Engineer: The target is a Streptomyces protein containing a barstar (barnase inhibitor) domain: MTLDPRPLAPALAAAEEAGWGVVRLDLDGVRSKAALMRRCARALAAPEWFGGNWDALADVLADLSWLPEAPGRLLAVTSWRGYAAERPEDWDTLTEVLEGAADFWREQRERDGAPPLTVLLSA

The starting binder is a nanobody: DVQLQESGGGLVQAGGSLRLSCAASGSVDSFSVMGWWRQAPGKEREFVARINRYGRTTLADSVKGRFTISIDSAENTLALQMNRLKPEDTAVYYCFAYKYRTYWGQGTQVTVSS

A model of the two together, with the target as the first chain:
Amino acid sequence: MTLDPRPLAPALAAAEEAGWGVVRLDLDGVRSKAALMRRCARALAAPEWFGGNWDALADVLADLSWLPEAPGRLLAVTSWRGYAAERPEDWDTLTEVLEGAADFWREQRERDGAPPLTVLLSA
Amino acid sequence: DVQLQESGGGLVQAGGSLRLSCAASGSVDSFSVMGWWRQAPGKEREFVARINRYGRTTLADSVKGRFTISIDSAENTLALQMNRLKPEDTAVYYCFAYKYRTYWGQGTQVTVSS
Repeated sequence: MTLDPRPLAPALAAAEEAGWGVVRLDLDGVRSKAALMRRCARALAAPEWFGGNWDALADVLADLSWLPEAPGRLLAVTSWRGYAAERPEDWDTLTEVLEGAADFWREQRERDGAPPLTVLLSA
Repeated sequence: DVQLQESGGGLVQAGGSLRLSCAASGSVDSFSVMGWWRQAPGKEREFVARINRYGRTTLADSVKGRFTISIDSAENTLALQMNRLKPEDTAVYYCFAYKYRTYWGQGTQVTVSS
């Protein structure tokens, strides 16, 4: 599964209209794994136990219980091209982790179940 | 590659109890989430319960108060204690484990007779 960039403004508008929670992961200026993890922690309001590694990020994305209740969540990744160019292997890992989390919540969703998580790469 | 094996299914009278187990080829403590889904004949799969690495549990409304999910690190298993079983609990129960992707077991049959 591969994330294709999509326009941000229409997605934000649709999420707001539907009452979805929005998490904005802005990667402007991010050029290291350590900086990426700090930005993820901030964007997700990660708990203090967040260890700043891929396993910890997967754990956070599979929980999200501390975020405001919503019928769905949009995780919008912005200003990502610089990081993707500078750290292509870590970028591949990040996208796989994000896609896995979206798939996890889709599989947990049922008529009265968990809210979906949608990941968007801004165009 | 992760392998999951369910056990403990069977035939039980309504009001009875069963305990399902799910053995994992990797450490159960390494997964972000483990849990159970079920599928009754002619119906779509439905969520039953999940537990995360930190012990937070979520149960479907239909089983809340009757089912308990737990991890036994010493036995390296995930368990589902099912009490006060009803005929509508009849289904194939599937174990799942999530770490970056979801792994599924092959299922174990639970049949609750009235």

Where do they meet?

Analyst: On a largely helical surface, where target Asp55, Asp59, Asp63 and Glu107 supply negative charge, and target Trp49, Ala62, Val97 and Phe104 offer nonpolar packing. All three of the binder's CDR loops take part. Numbering is sequential along each chain, with no antibody scheme. The structures are computed, so every binding effect is a prediction rather than a measurement.

Engineer: Does binding get worse or better with histidine in place of the binder's Phe96?

Analyst: Far worse, by prediction. Phe96, in CDR3, only grazes target Phe104 and Gln108, yet the variant has no reliable placement on the target. Such light contacts don't explain the loss; perhaps the phenyl ring supports the loop.

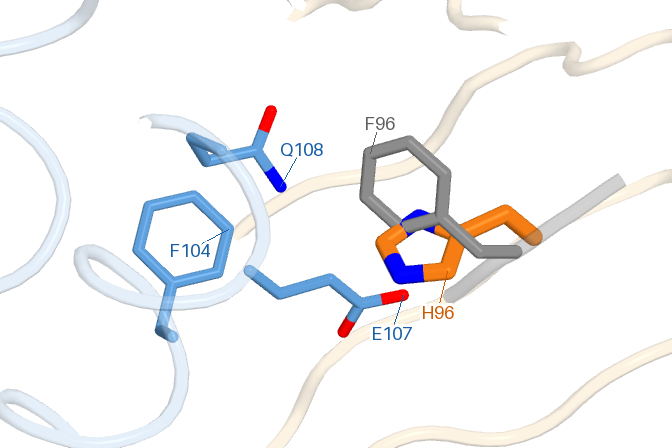
Histidine in place of Phe96 near target Phe104, Glu107 and Gln108, with the old side chain gray, the new one orange and target residues blue. The close-ups each come from a single predicted structure, whose polar contacts are dashed; the text goes by what most predictions agree on, which may be fewer bonds.

Engineer: Any binding penalty from serine in place of Arg56, leucine in place of Phe96 and asparagine in place of Thr102?

Analyst: Yes, a predicted penalty. In CDR2, position 56 loses its salt bridge to target Asp63 and its hydrogen bond and packing with target Ser65. In CDR3, Leu96 brushes target Phe104, and Asn102 trades a hydrogen bond to target Glu107 for glancing contacts. Binder Trp104 gains packing against that glutamate. The lost bridge is a plausible cause, but no mutation is isolated.

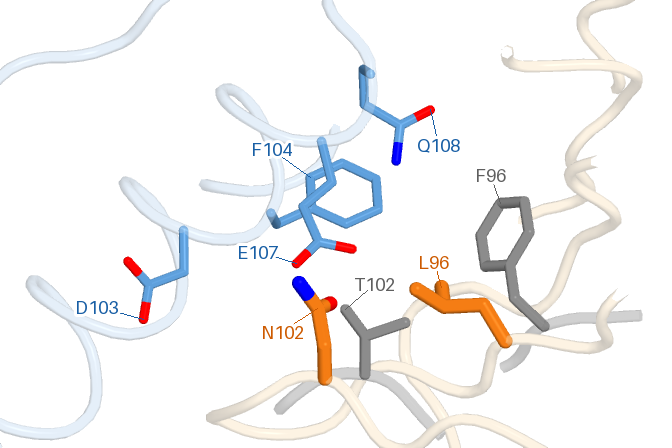
Asparagine in place of Thr102 and leucine in place of Phe96, near target Asp103, Phe104 and Glu107.

Engineer: Does glutamine in place of Arg53 reduce the binder's hold?

Analyst: Yes, the modelled hold is reduced. This CDR2 arginine forms a salt bridge with target Asp59. Glutamine still touches and hydrogen-bonds to the aspartate, but lacks the charge, which probably matters here. Binder Tyr54 also loses its bond to that aspartate, while binder Phe47 gains contact with target Arg111.

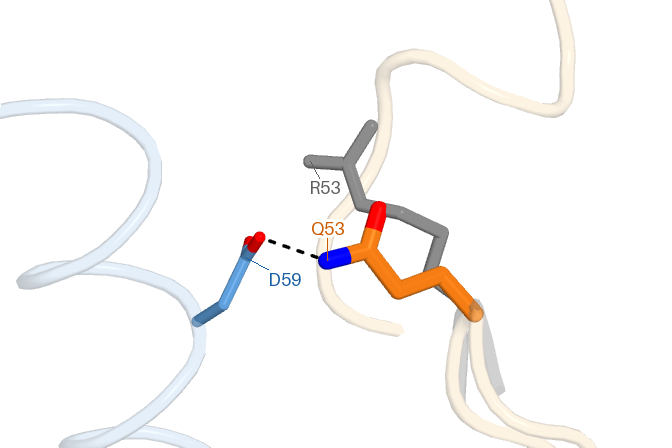
Glutamine in place of Arg53, beside target Asp59.

Engineer: Worse or better with histidine in place of Tyr54?

Analyst: Better, by prediction, and this becomes the incumbent, the best design so far and the base for further mutations. Tyr54, in CDR2, lies against target Trp49 and Asp59 and hydrogen-bonds to the latter. Histidine keeps the tryptophan contact and the bond. Its smaller ring may fit more comfortably, though the contacts show no clear reason for the gain.

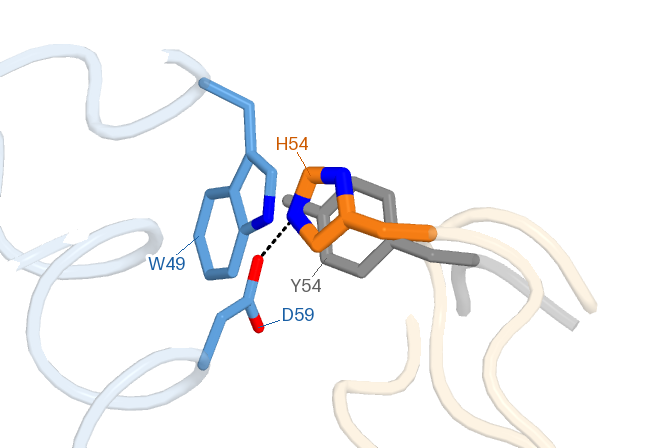
Histidine in place of Tyr54, beside target Trp49 and Asp59.

Engineer: Any penalty from tryptophan in place of Tyr100?

Analyst: Yes, a computed penalty. This CDR3 tyrosine rests on target Ala58 and Val97. Tryptophan spreads across target Trp54, Thr93, Glu96 and Val97 and keeps the hydrogen bond to target Asp55. However, binder Lys99 loses its salt bridge to that aspartate, which may outweigh the broader packing.

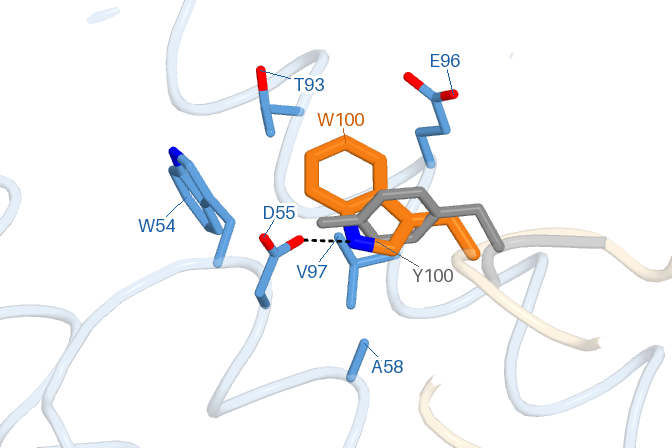
Tryptophan in place of Tyr100, among target Trp54, Asp55, Ala58 and Val97.

Engineer: Does isoleucine in place of Tyr98 weaken the hold?

Analyst: Yes, the predicted hold is greatly weakened. Tyr98, in CDR3, sits against target Ala62, Gly100 and Phe104 and hydrogen-bonds to the backbone of target Gly100 and Ala101. With isoleucine, no dependable binding arrangement emerges. A short, branched side chain probably cannot cover the surface that a flat ring does.

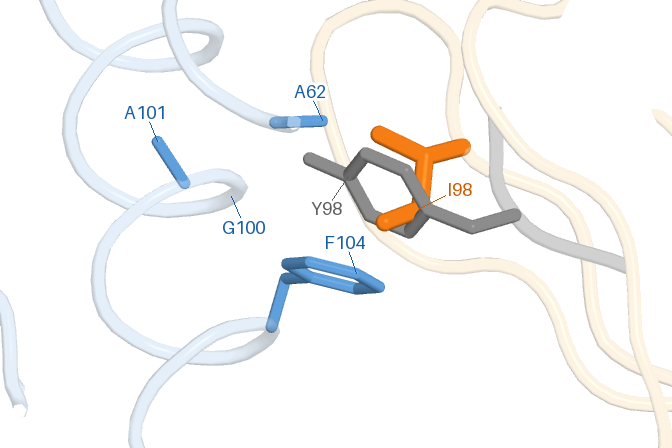
Isoleucine in place of Tyr98, with target Ala62, Gly100, Ala101 and Phe104.

Engineer: And phenylalanine in place of Tyr98: worse or better?

Analyst: Most likely neither; predicted binding is about the same, so the incumbent keeps tyrosine. Phenylalanine loses the backbone hydrogen bonds but preserves the packing. Together with the isoleucine round, this suggests that the ring matters more than the hydroxyl.

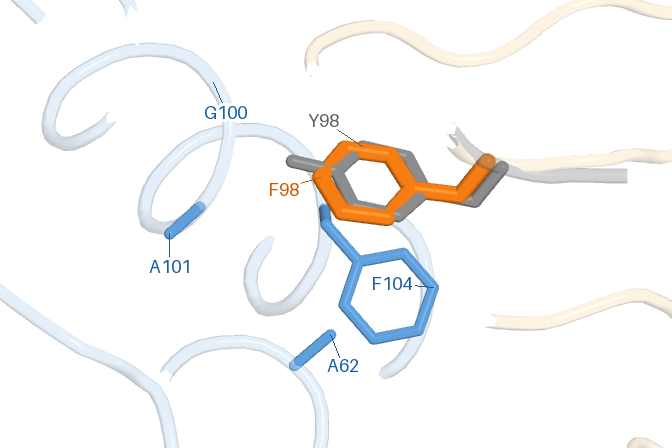
Phenylalanine in place of Tyr98, with target Ala62, Gly100, Ala101 and Phe104.

Engineer: Is there a cost to aspartate in place of Ser32?

Analyst: Yes, a cost is expected. Ser32, in CDR1, touches and hydrogen-bonds to target Asp59. Aspartate stays in contact but replaces that bond with two neighboring negative charges, which presumably repel.

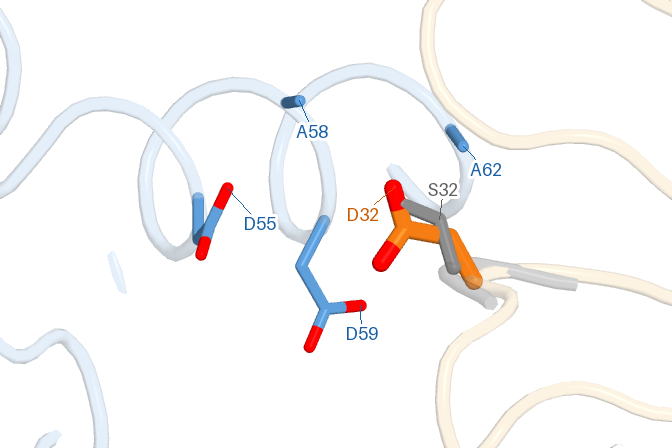
Aspartate in place of Ser32, near target Asp55 and Asp59.

Engineer: Does valine in place of His54 loosen the hold?

Analyst: Yes, the modelled hold is much looser. Valine still meets target Trp49, but its side chain cannot hydrogen-bond to target Asp59. Nonpolar contact alone appears insufficient here.

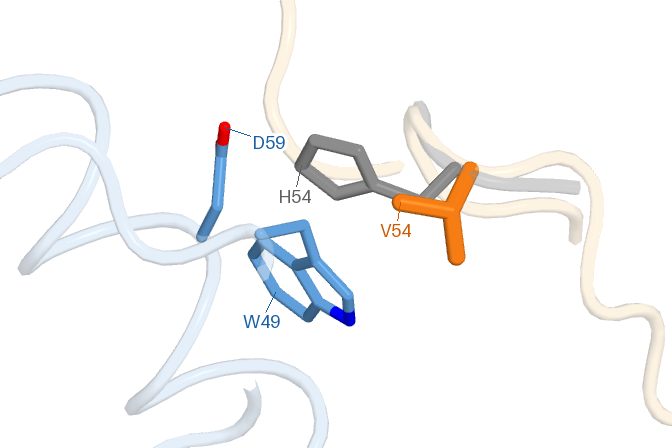
Valine in place of His54, beside target Trp49 and Asp59.

Engineer: Worse or better with asparagine in place of Arg50, alanine in place of His54 and histidine in place of Phe96?

Analyst: Far worse, as computed. Asn50, in CDR2, retains a hydrogen bond to target Gln108, and His96 leans on target Phe104, but Ala54 loses both of histidine's partners. Despite some new packing elsewhere, binder Asn52 and Tyr98 lose bonds to target Asp63 and Gly100, respectively, and binder Glu44 approaches the similarly charged target Glu110. No single mutation can take the blame.

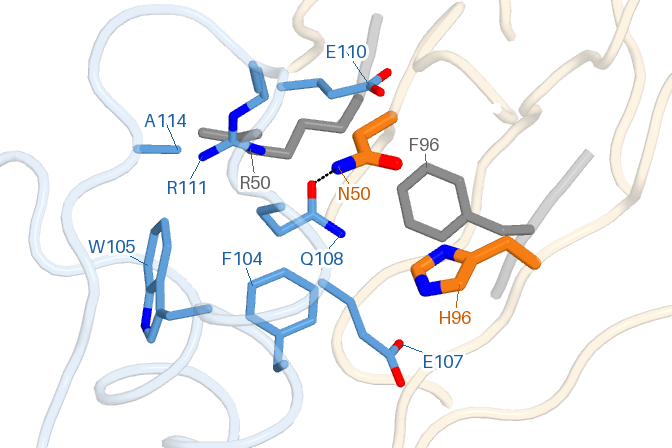
Asparagine in place of Arg50 and histidine in place of Phe96, near target Phe104, Gln108 and Glu110.

Engineer: Any penalty from tyrosine in place of Arg56?

Analyst: Yes, a large predicted penalty, and the variant cannot be placed with confidence. Arginine engages target Asp63 and Ser65. A neutral ring cannot reproduce its salt bridge to the aspartate, a likely reason for the loss.

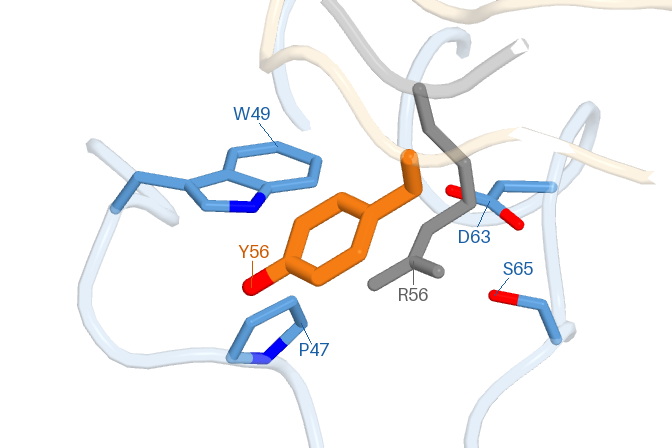
Tyrosine in place of Arg56, with target Trp49, Asp63 and Ser65.

Engineer: Is the hold reduced by serine in place of Asp29, tyrosine in place of His54 and glycine in place of Arg56?

Analyst: Yes, the expected hold drops sharply. Position 29, in CDR1, has no lasting target contact either way. Tyr54 touches target Trp49 but here misses the bond to target Asp59, and Gly56 gives up all of arginine's contacts. The CDR2 losses fit earlier rounds, though their shares are unresolved.

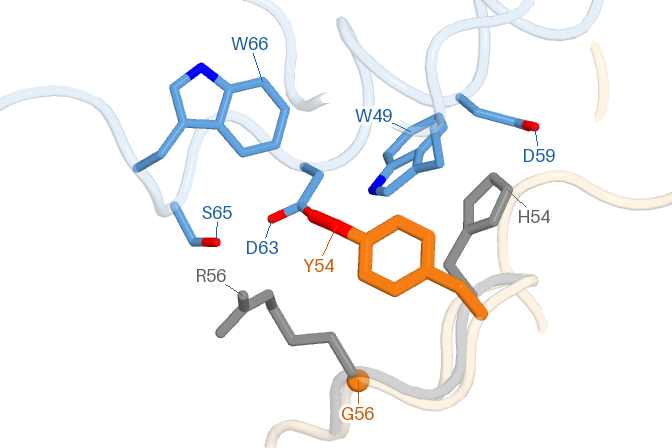
Tyrosine in place of His54 and glycine in place of Arg56, near target Trp49, Asp59, Asp63 and Ser65.

Engineer: Worse or better with leucine in place of His54, histidine in place of Arg56 and lysine in place of Tyr98?

Analyst: Far worse, by prediction, with no trustworthy complex from which to read new contacts. The mutations remove the binder's hydrogen-bonding ring at target Asp59, its arginine at target Asp63 and an aromatic partner of target Phe104. Any of these could contribute.

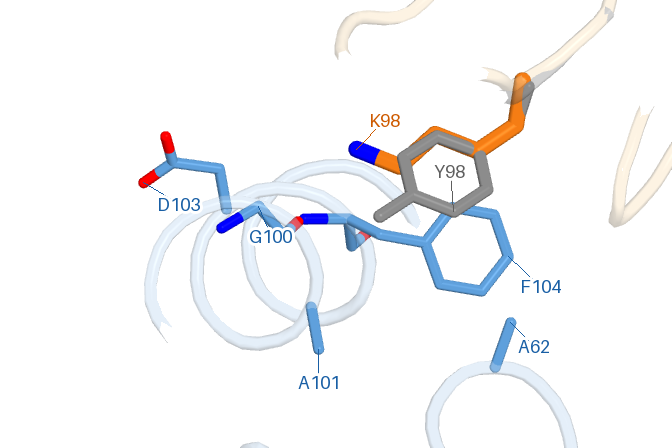
Lysine in place of Tyr98, overlaid on the earlier design's pose, with target Ala62, Gly100 and Phe104.

Engineer: Any penalty from isoleucine in place of Thr57, tryptophan in place of Tyr100 and asparagine in place of Thr102?

Analyst: None; it's a predicted bonus, and all three join His54 in the incumbent. Position 57, in CDR2, makes no stable target contact before or after. Trp100 again broadens the packing while binder Lys99 loses its bridge. Asn102 rests against target Glu107 where threonine hydrogen-bonds. Meanwhile, binder Phe96 settles onto target Phe104, and binder Arg101 gains a salt bridge to target Glu96. These gains may explain why tryptophan loses alone yet belongs to a winning set, but the credit goes to the combination.

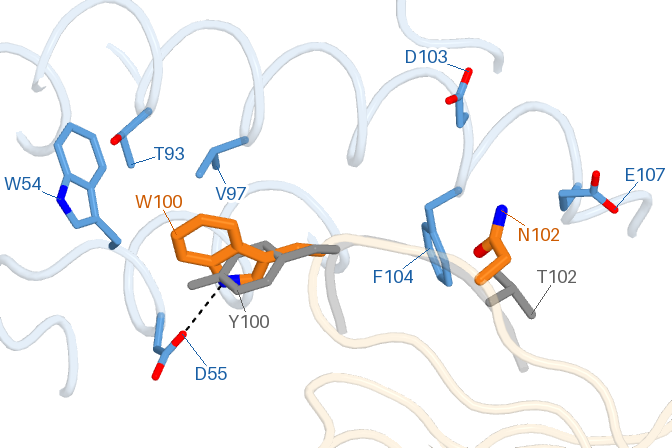
Tryptophan in place of Tyr100 and asparagine in place of Thr102, near target Trp54, Asp55, Val97 and Glu107.

Engineer: Does tyrosine in place of Thr58 reduce the hold?

Analyst: Yes, the computed hold is reduced. This CDR2 threonine skims target Glu110, whereas tyrosine skims target Asp63 and Ser65. These faint contacts leave the decline unexplained.

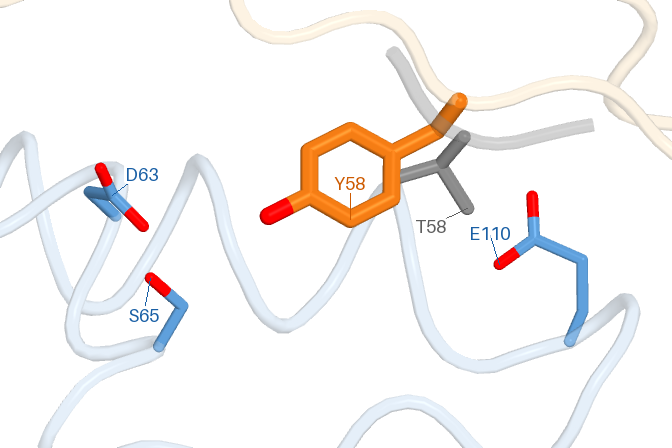
Tyrosine in place of Thr58, near target Asp63, Ser65 and Glu110.

Engineer: Worse or better with tryptophan in place of His54?

Analyst: Much worse, as modelled. The bulkier ring keeps contact with target Trp49 but loses the packing and hydrogen bond with target Asp59, although binder Arg53 now presses against that aspartate. As with valine, the missing bond is a plausible cause.

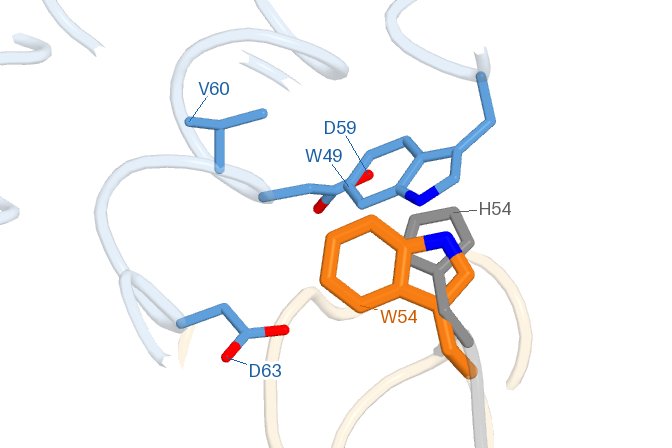
Tryptophan in place of His54, near target Trp49, Asp59 and Asp63.

Engineer: Any penalty from valine in place of Arg50?

Analyst: None; predicted binding improves, and valine enters the incumbent. Going into this round, Arg50 has a hydrogen bond to target Gln108 and a salt bridge and packing with target Glu110. Valine gives these up and, along with binder framework residue Phe47, lies against target Arg111. That packing may help, but binder Trp37 and Arg56 lose some of theirs, and binder Glu44 and Arg56 approach like charges on the target. The contacts only partly explain the gain.

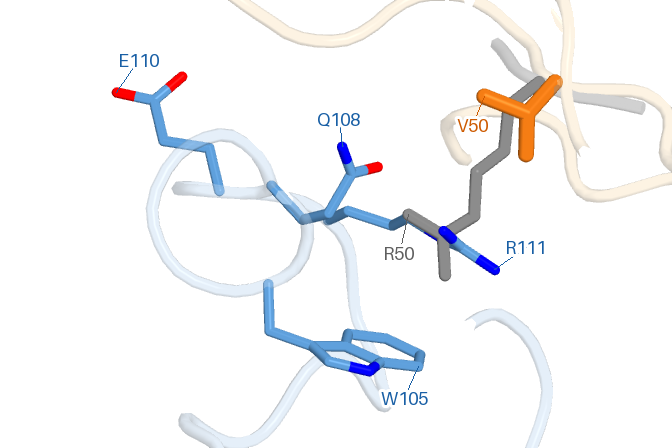
Valine in place of Arg50, near target Gln108, Glu110 and Arg111.

Engineer: Which design is best overall?

Analyst: The one carrying Val50, His54, Ile57, Trp100 and Asn102. It has a confidently modelled interface and is predicted to bind far better than the start: DVQLQESGGGLVQAGGSLRLSCAASGSVDSFSVMGWWRQAPGKEREFVAVINRHGRITLADSVKGRFTISIDSAENTLALQMNRLKPEDTAVYYCFAYKWRNYWGQGTQVTVSS

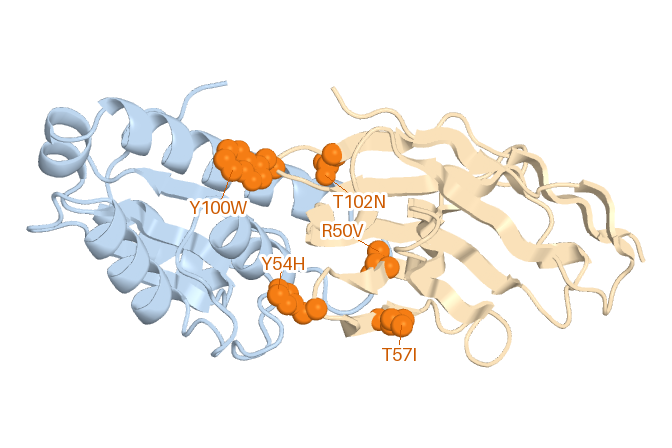
The whole final complex, with the target pale blue, the binder pale orange and side chains that differ from the start as orange spheres.

Engineer: What does this target want from a binder?

Analyst: The predictions favor positive charges and hydrogen-bond donors facing its aspartates: binder Ser32, Arg53 and His54 at target Asp59, and binder Asn52 and Arg56 at target Asp63. Histidine fares best of the residues tried at position 54, where it also meets target Trp49. Position 98 calls for an aromatic ring, either tyrosine or phenylalanine, against target Ala62, Gly100 and Phe104, and binder Phe96 is worth keeping.

They also favor valine over arginine at binder position 50, and Trp100 when accompanied by Ile57 and Asn102. They disfavor an acid at position 32, removing the arginines at 53 or 56, tyrosine at 58, and side chains at 54 that keep the packing but sacrifice the hydrogen bond.